# Designing a minibinder against a Wellingtonvirus virion structural protein

The site on this Wellingtonvirus virion structural protein poses an awkward chemical problem: much of it is polar or acidic, and such groups are already comfortable in water. A binder has to offer them something worth the exchange.

The target sequence is: MATKTPQEQLVELFNAANPSLPTPLTVADVDFAAVVAAAEEDAKNTKLTITAKGSSTNFAGSKELTYNRLAYAKGDMPVEDSMTNWDTDEEVLAHFNTMLQQDHADDALALSDITITSNANAEDATKTDVTVAINAGHAKFLPGEAVVWTISKAKTDLSGTNGELNGFN

The starting 71-residue minibinder is: QLYKGARVVEEFRIYRGGEKYLGRIVELDEDDKLYEVSLFLKSLNDPPLETMEIYAESPKEAMRKFIAAIQ

Folding the sequences together gives this model.
């Protein structure tokens, strides 16, 4: 399925809030400033200023948008798999985006949006914790730890194996 | 400041900004919940790129605070 950038989604929200505009805003009309976390007492948790580009035919000036970014925190998840499927940045990102798109079908994060850490599990050093945290600058999702995958090696249960062996010679 | 009895409680790998790093967490003071978190480019035997003293309830929280601070 086609994904949308957070900026594309913000423009859709802007146009939905301003249906009477003679021409709808497009992503190409504006520069997006860095997100700013709003004060705790504010009604919305995020501020982001859009500024019309000089090249915009139909728009000028700036506007501070206020909206809520979404928390995305799945917690700790055990995974029975080979660590070789979890030991590159691209593999971990792909796993993250597969999980994310089950909850938010339009979204995909880039490597620049996340911080990946890997460490031995504190309770069982044969397992590895792979953690994905969302970085502070993402326009749709709040920063923070999104998931900890605890990876353990798959084992074959001997009870399901063939124990009838050919004889020695 | 010198902390007697400091112990390494965690080592971790981190990917950020197109680079891979090593991290180390040292418990400096168990009673005051004080940790030293250091970032290294290739080896824990090299001088760290960055070091912070962090008050936290656990090594995992110290790691989270460290990662947030270097963003």
């Amino acid at each position: 399925m086609a994904t949308k950038t957070p900026q594309e989604q913000l423009v859709e929200l802007f146009n939905a809030a301003n249906p009477s505009l003679p021409t709808p805003l497009t992503v190409a009309d504006v520069d997006f400033a860095a997100v700013v976390a709003a004060a705790e007492e504010d009604a919305k948790n995020t501020k982001l200023t859009i500024t019309a580009k000089g090249s915009s035919t139909n728009f000028a000036g700036s506007k501070e948008l206020t909206y809520n970014r979404l928390a995305y925190a799945k917690g700790d998840m055990p995974v029975e798999d080979s660590m070789t499927n979890w030991d590159t940045d691209e593999e971990v990102l792909a796993h993250f985006n597969t999980m994310l798109q089950q909850d938010h079908a339009d979204d995909a994060l880039a490597l620049s949006d996340i911080t990946i850490t890997s460490n031995a599990n504190a309770e069982d050093a044969t397992k590895t914790d792979v953690t994905v945290a969302i970085n502070a600058g993402h326009a749709k999702f709040l920063p923070g730890e999104a998931v900890v995958w605890t990876i353990s090696k798959a084992k074959t249960d001997l009870s399901g194996t063939n124990g009838e062996l050919n004889g020695f010679n | 400041q010198l902390y007697k009895g400091a112990r390494v409680v965690e080592e971790f790998r981190i990917y950020r900004g197109g680079e891979k790093y090593l991290g180390r967490i040292v418990e400096l003071d168990e009673d005051d919940k004080l940790y030293e978190v250091s970032l290294f480019l290739k080896s824990l035997n090299d001088p760290p790129l960055e070091t912070m003293e962090i008050y936290a309830e656990s090594p995992k929280e110290a790691m989270r605070k460290f990662i947030a601070a270097i963003q």

All structures and binding effects here are inferred by computation, not observed in experiments. The starting design has no reliably modelled binding position. Each mutant is built on the best design so far and compared with it.

## The helix and the acidic patch

When Lys60 to Arg is applied in the binder's helix, contact with the target is predicted to strengthen. The complex now takes a definite shape, with Arg60 forming salt bridges to target Asp76 and Glu145. Lysine is positive too, so the advantage probably lies in arginine's broad guanidinium group, which can span two carboxylates. Arg60 is carried forward.

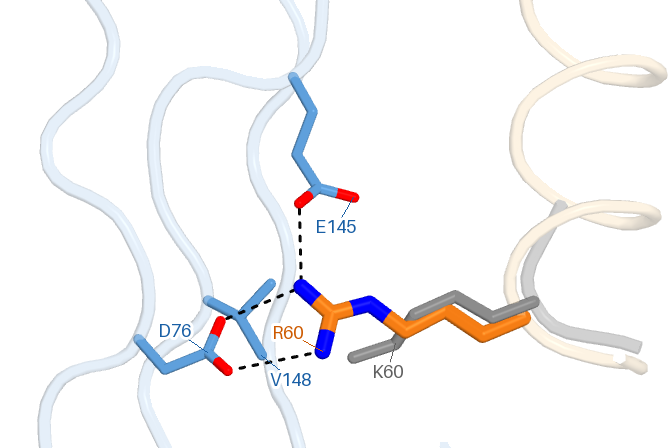
Lys60 to Arg near target Asp76, Glu145 and Val148, with the old side chain gray, the new one orange and target residues blue. In every panel, a dashed line is a polar contact in that particular model; the text goes by what most predictions agree on, which may be fewer bonds.

## Along the strand and at both ends of the helix

Were the binder to take on Glu10 to Tyr and Gln71 to Thr, the expected result would be a loss of binding. Glu10, in the binder's first strand, hydrogen-bonds to target Asn119. Gln71, just past the helix, hydrogen-bonds to target Asn135 and the Ala136 backbone. With both replaced the docking becomes uncertain, and I can't apportion the blame.

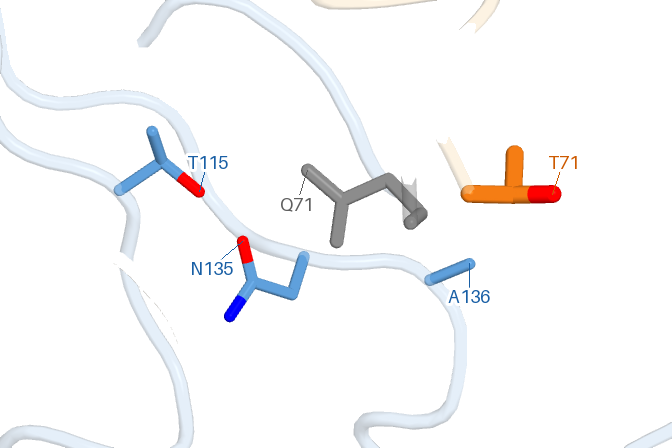
Gln71 to Thr, with target Thr115, Asn135 and Ala136.

With Ile14 to Lys and Gly18 to Leu in place, the target is predicted to be engaged far worse than by the best design so far. Ile14 rests against target Thr117, while Gly18, in a loop, only grazes target Asp89. No dependable complex emerges. Burying a charge or losing glycine's flexibility could each be responsible.

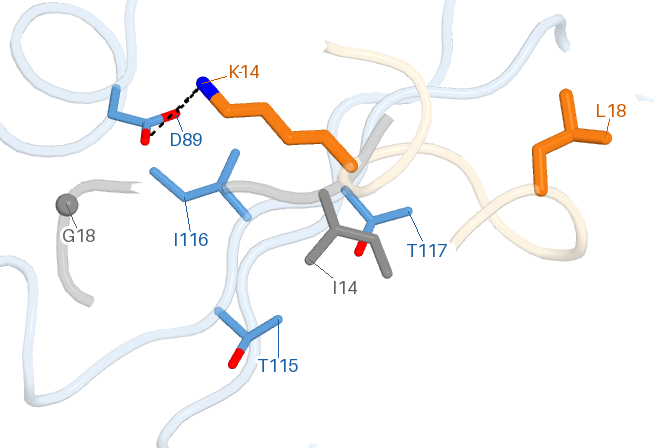
Ile14 to Lys and Gly18 to Leu, with target Asp89, Thr115, Ile116 and Thr117.

The way I read the prediction, Arg60 to Gln is a loss for binding. Glutamine can donate hydrogen bonds, but it is neutral and cannot replace the salt bridges to target Asp76 and Glu145. That may be why the binder no longer finds a clear position.

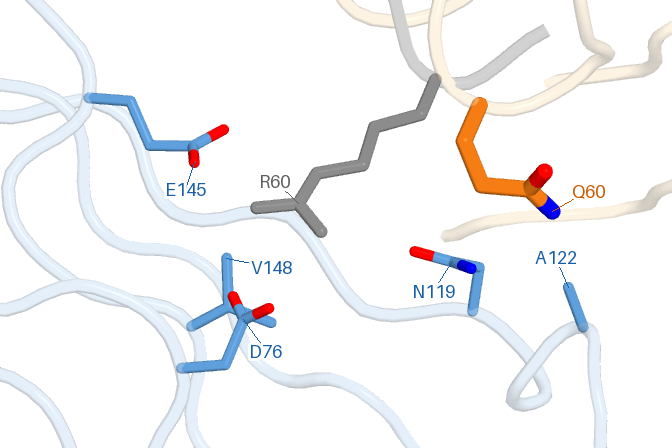
Arg60 to Gln, with target Asp76, Glu145 and Val148 among the neighbors.

The computed affinity of the Glu11 to Leu mutant, set against the best design so far, comes out behind. Either side chain merely brushes target Asn119, so the changes lie elsewhere. Binder Ile14 and Arg16 gain contacts with target Thr115, and Tyr15 with target Leu111. Meanwhile, binder Phe12 leaves target Asn119, Met63 leaves Thr117, and Gln71 loses its hydrogen bond to Asn135. This reshuffle doesn't clearly explain the loss.

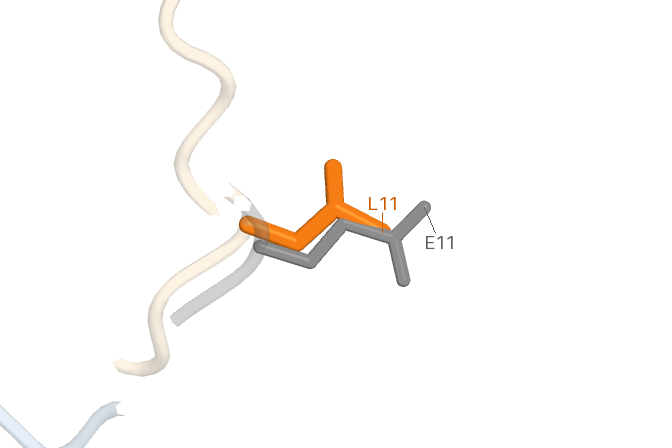
Glu11 to Leu, with no target residue near enough to draw.

After Gln71 to Arg, the binder is expected to show a large loss in affinity. Glutamine's amide fits against target Asn135 and the Ala136 backbone, whereas arginine leaves the whole placement in doubt. This single mutation suggests that the end of the chain matters, and that a longer, charged donor is a poor substitute.

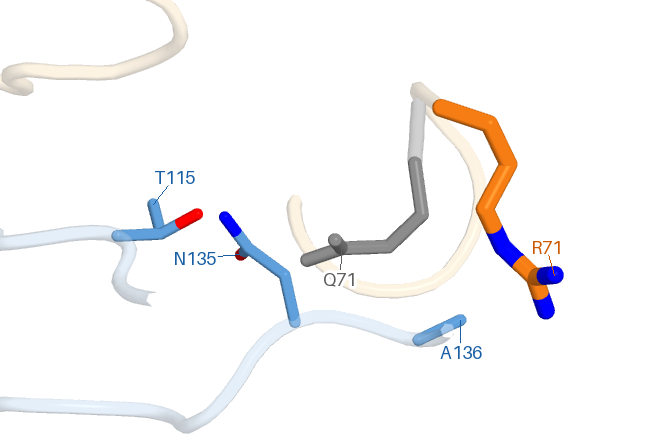
Gln71 to Arg, with target Thr115, Asn135 and Ala136.

When Tyr15 to Glu and Gln71 to Met are applied, modelled contact with the target weakens sharply. Tyr15 lies against target Asp89 and Ile116, hydrogen-bonds to the Asp87 backbone, and pairs its own backbone with Ile116. The mutant has no convincing bound position. Glutamate may be repelled by the aspartates, and methionine lacks glutamine's amide, but the effects can't be separated.

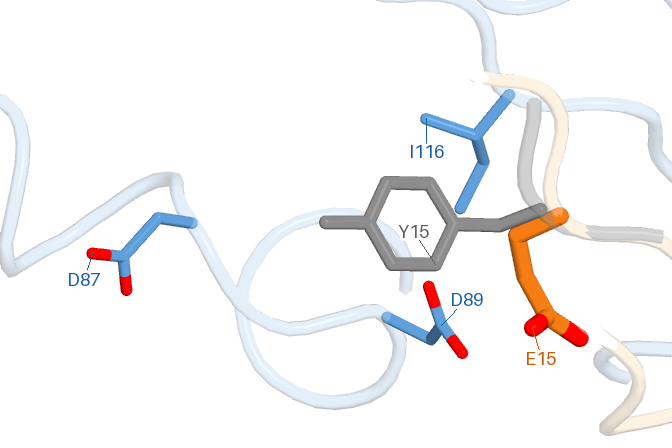
Tyr15 to Glu, with target Asp87, Asp89 and Ile116.

Were the binder to take on Arg60 to Leu, the predicted result would be weaker binding. Leucine offers nothing polar to target Asp76 and Glu145, and the docking is again unresolved. Taken with lysine and glutamine, this points to a need for both arginine's charge and its geometry.

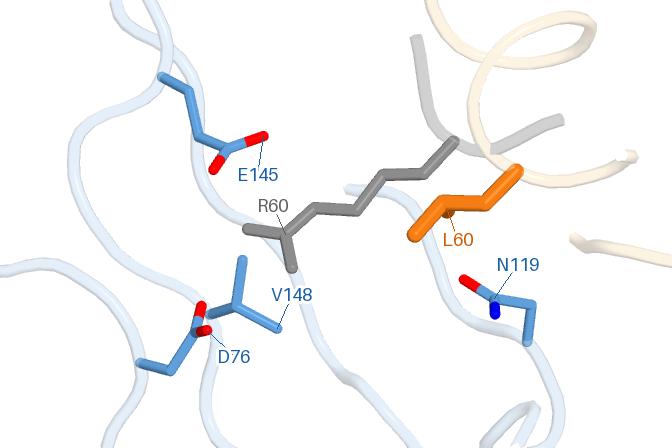
Arg60 to Leu, with target Asp76, Asn119, Glu145 and Val148.

## The middle of the paired strands

With Tyr15 to Arg in place, the target is predicted to be engaged better than by the best design so far. Arginine keeps tyrosine's packing and its hydrogen bonds to the backbone of target Asp87 and Ile116, then adds a salt bridge to Asp89, the likely source of the gain. Elsewhere, binder Ile14 picks up target Thr115, while Phe12 and Met63 let go of Thr117. Arg15 stays.

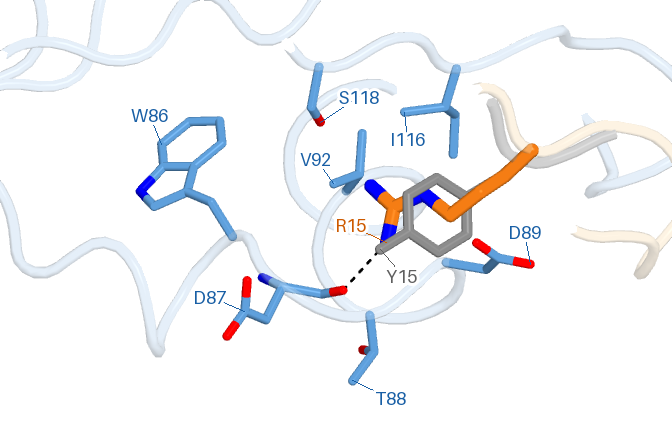
Tyr15 to Arg, surrounded by target residues including Asp87, Thr88, Asp89 and Ile116.

The way I see the model, Arg13 to Glu, Ile14 to Met and Ala68 to Leu together are a large gain for binding. Position 13 keeps its backbone hydrogen bond to target Ser118, and Met14 covers target Thr115 and Thr117 as isoleucine does. In the helix, Leu68 reaches target Pro143, where alanine makes no lasting contact. The added nonpolar contact may help, but no mutation can be credited alone. All three are kept.

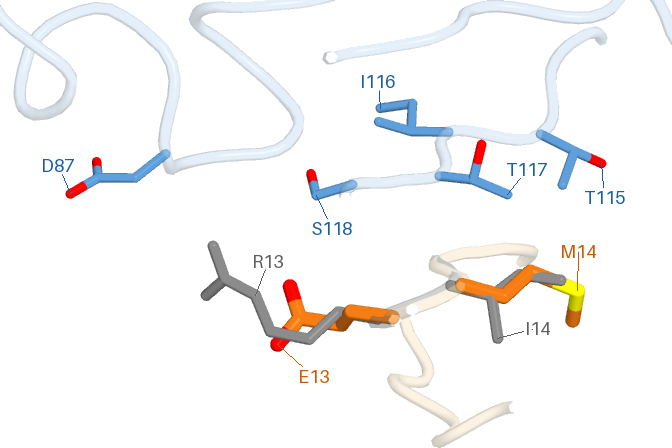
Ile14 to Met and Arg13 to Glu, with target Thr115, Ile116, Thr117 and Ser118.

## Around the target's threonines

The predicted affinity of the Arg16 to Ile mutant comes out far behind the best design so far. Isoleucine still touches target Thr115 but cannot make arginine's hydrogen bond to it. Target Thr117 also trades binder Met14 and Ile67 for Phe12 and Met63. Both the missing bond and the shifted packing may contribute.

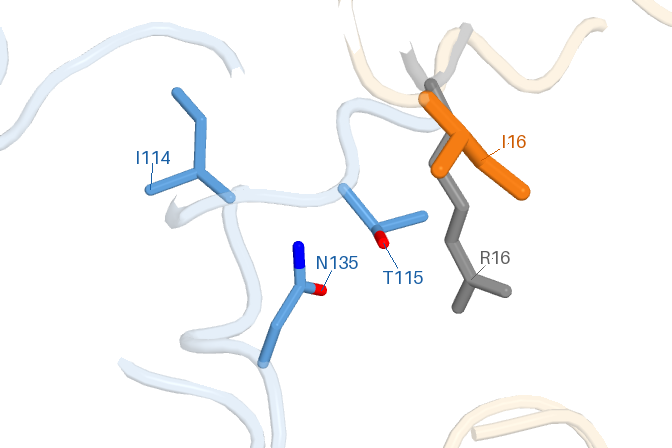
Arg16 to Ile, with target Ile114, Thr115 and Asn135.

After Ile67 to Gln, the binder is expected to lose affinity. From the helix, Ile67 packs against target Thr115 and Thr117. Glutamine exchanges this for a hydrogen bond to Thr117, and binder Arg16 loses its bond to Thr115. Threonine carries a methyl as well as a hydroxyl, and here nonpolar cover seems the better offer.

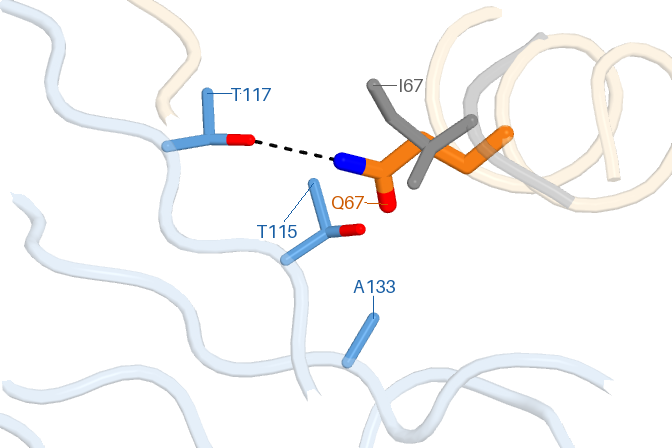
Ile67 to Gln, with target Thr115, Thr117 and Ala133.

When Met14 to Glu is applied, predicted contact with the target becomes much weaker. Methionine lies across target Thr115 and Thr117, while glutamate yields no trustworthy complex. Isoleucine and methionine both fit here, and mutants with either charge fare badly, so this spot probably needs a hydrophobic side chain.

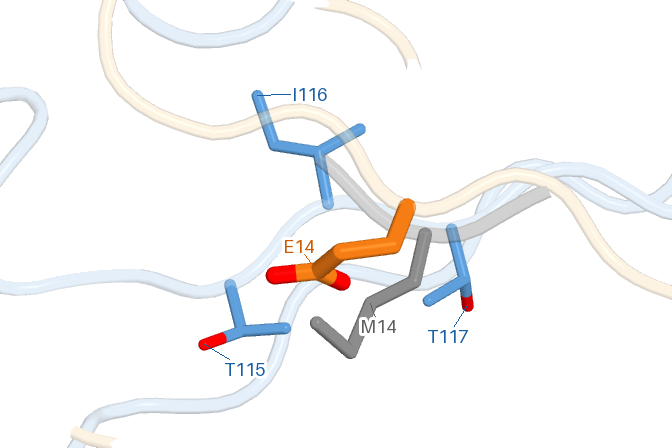
Met14 to Glu, with target Thr115, Ile116 and Thr117.

## Near target Asn119 and Glu145

Were the binder to take on Glu10 to Asp and Glu13 to Ile, the computed result would be an improvement in binding. Asp10 retains the packing and hydrogen bond with target Asn119, and Ile13 the backbone bond with Ser118. Binder Phe12 and Met63 join in around Asn119, though Leu68 loses target Pro143. A shorter acid may allow closer packing, and isoleucine generally favors strands, but neither is tested alone. Both are carried forward.

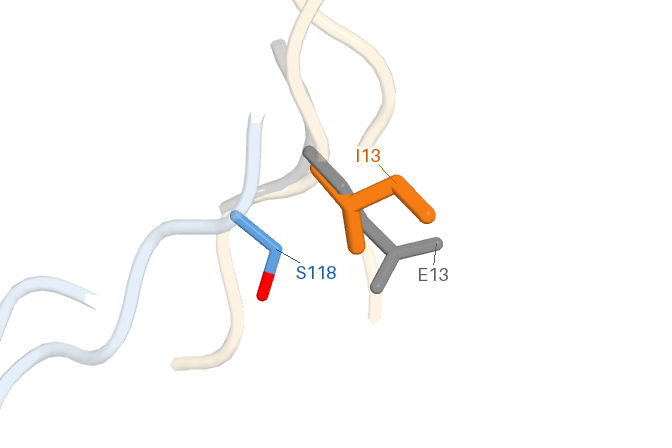
Glu13 to Ile beside target Ser118.

With Arg64 to His in place, the target should be engaged less well, according to the model. Both helix side chains touch target Glu145, but only arginine forms a salt bridge. Histidine is shorter and mostly neutral, which plausibly accounts for the loss. Binder Met63 also slides from target Asn119 to Thr117.

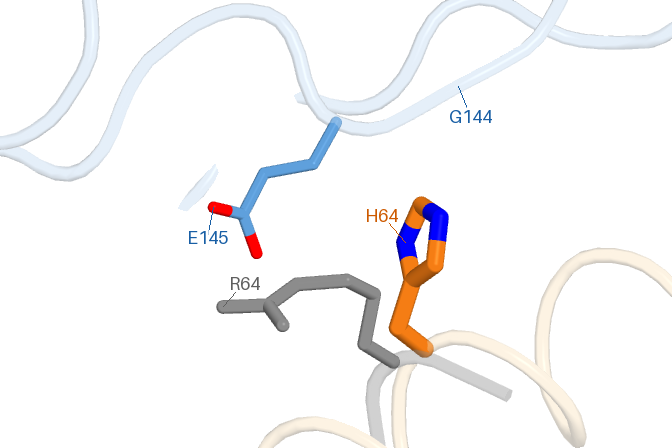
Arg64 to His, with target Gly144 and Glu145.

As I read it, Asp10 to Trp is a predicted loss for binding. Tryptophan contacts target Asn119 and extends to Ala122, but the hydrogen bond to Asn119 disappears, and binder Phe12 and Met63 both leave that residue. The big ring seems to disturb more than it adds.

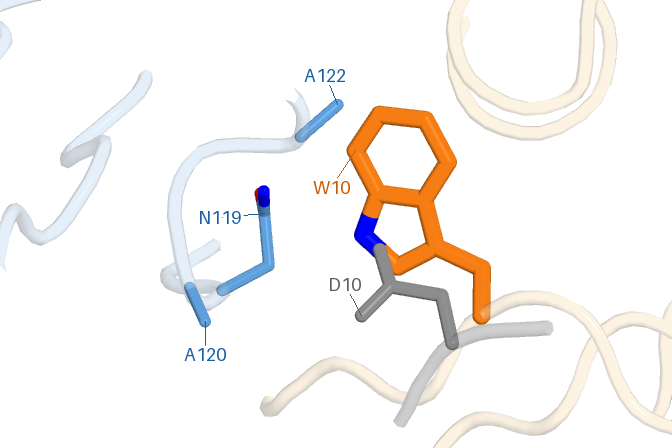
Asp10 to Trp, with target Asn119, Ala120 and Ala122.

## The strand's flanks and the helix face

The modelled affinity of the mutant with Arg16 to Asn and Gly18 to Asn comes out behind the best design so far. Asn16 keeps a hydrogen bond to target Thr115 but loses the packing, and Asn18 gives up glycine's faint contact with target Asp89. Alongside the isoleucine result, this hints that position 16 needs both packing and hydrogen bonding, although the loop mutation may share the blame.

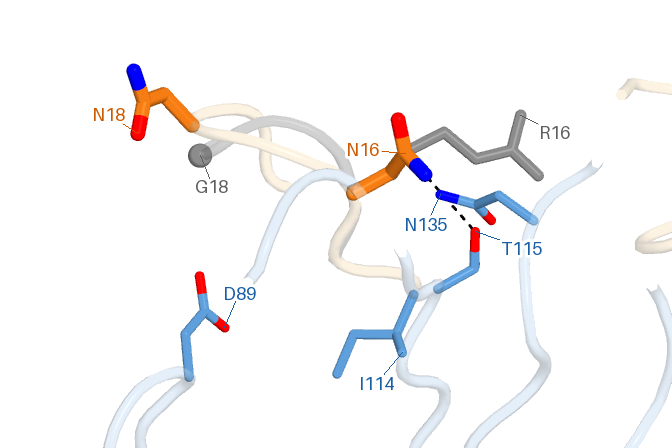
Arg16 to Asn and Gly18 to Asn, with target Asp89, Ile114, Thr115 and Asn135.

After Glu11 to Leu and Met63 to Val, the binder is predicted to lose affinity. Position 11 remains peripheral, and the short Val63 lacks methionine's contact with target Asn119. Binder Phe12 moves from Asn119 to Thr117, and Leu68 regains target Pro143. Since Leu11 is also unfavorable alone in an earlier design, I can't pin this on valine.

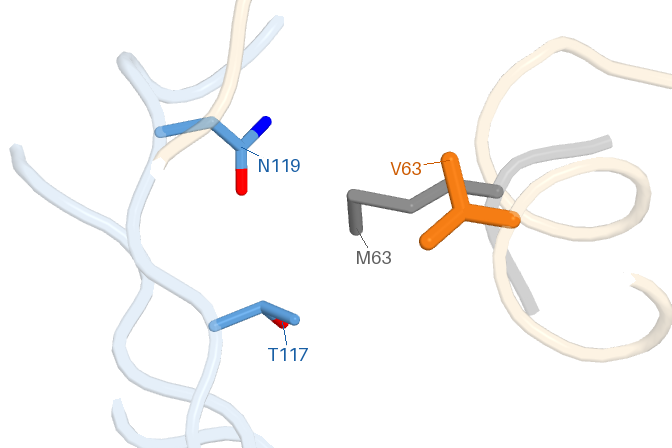
Met63 to Val, with target Thr117 and Asn119.

## What this target wants

The best design overall carries Asp10, Ile13, Met14, Arg15, Arg60 and Leu68. It is predicted to bind far better than the start, with a confidently modelled interface.

Its sequence is: QLYKGARVVDEFIMRRGGEKYLGRIVELDEDDKLYEVSLFLKSLNDPPLETMEIYAESPREAMRKFILAIQ

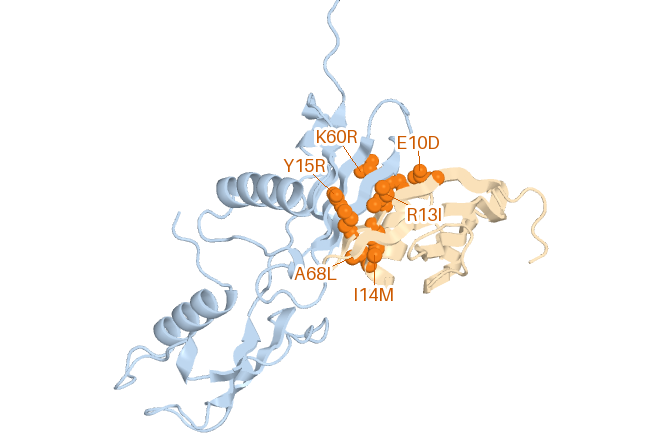
The final complex, with the target pale blue, the binder pale orange and side chains that differ from the start as orange spheres.

The predictions favor a binder strand that pairs its backbone with target Ile116 and Ser118 through positions 15 and 13, with a helix alongside. They favor arginine opposite the target's acids: binder position 15 for Asp89, 60 for Asp76 and Glu145, and 64 for Glu145.

Target Thr115 and Thr117 appear to want hydrophobic cover from binder Met14 and Ile67, plus Arg16, which both packs against Thr115 and hydrogen-bonds to it. Target Asn119 is best served in these models by a small acid at binder position 10, with Phe12 and Met63 nearby. At the other end, binder Gln71 meets target Asn135 and the Ala136 backbone, while Leu68 rests on target Gly144 in the final model.

The predictions argue against charge at binder position 14, a polar replacement at 67, bulky aromatics at 10, and giving up Gln71 or any of those four arginines. Even leucine at the peripheral position 11 is disfavored, so a residue with little target contact is not necessarily free to change.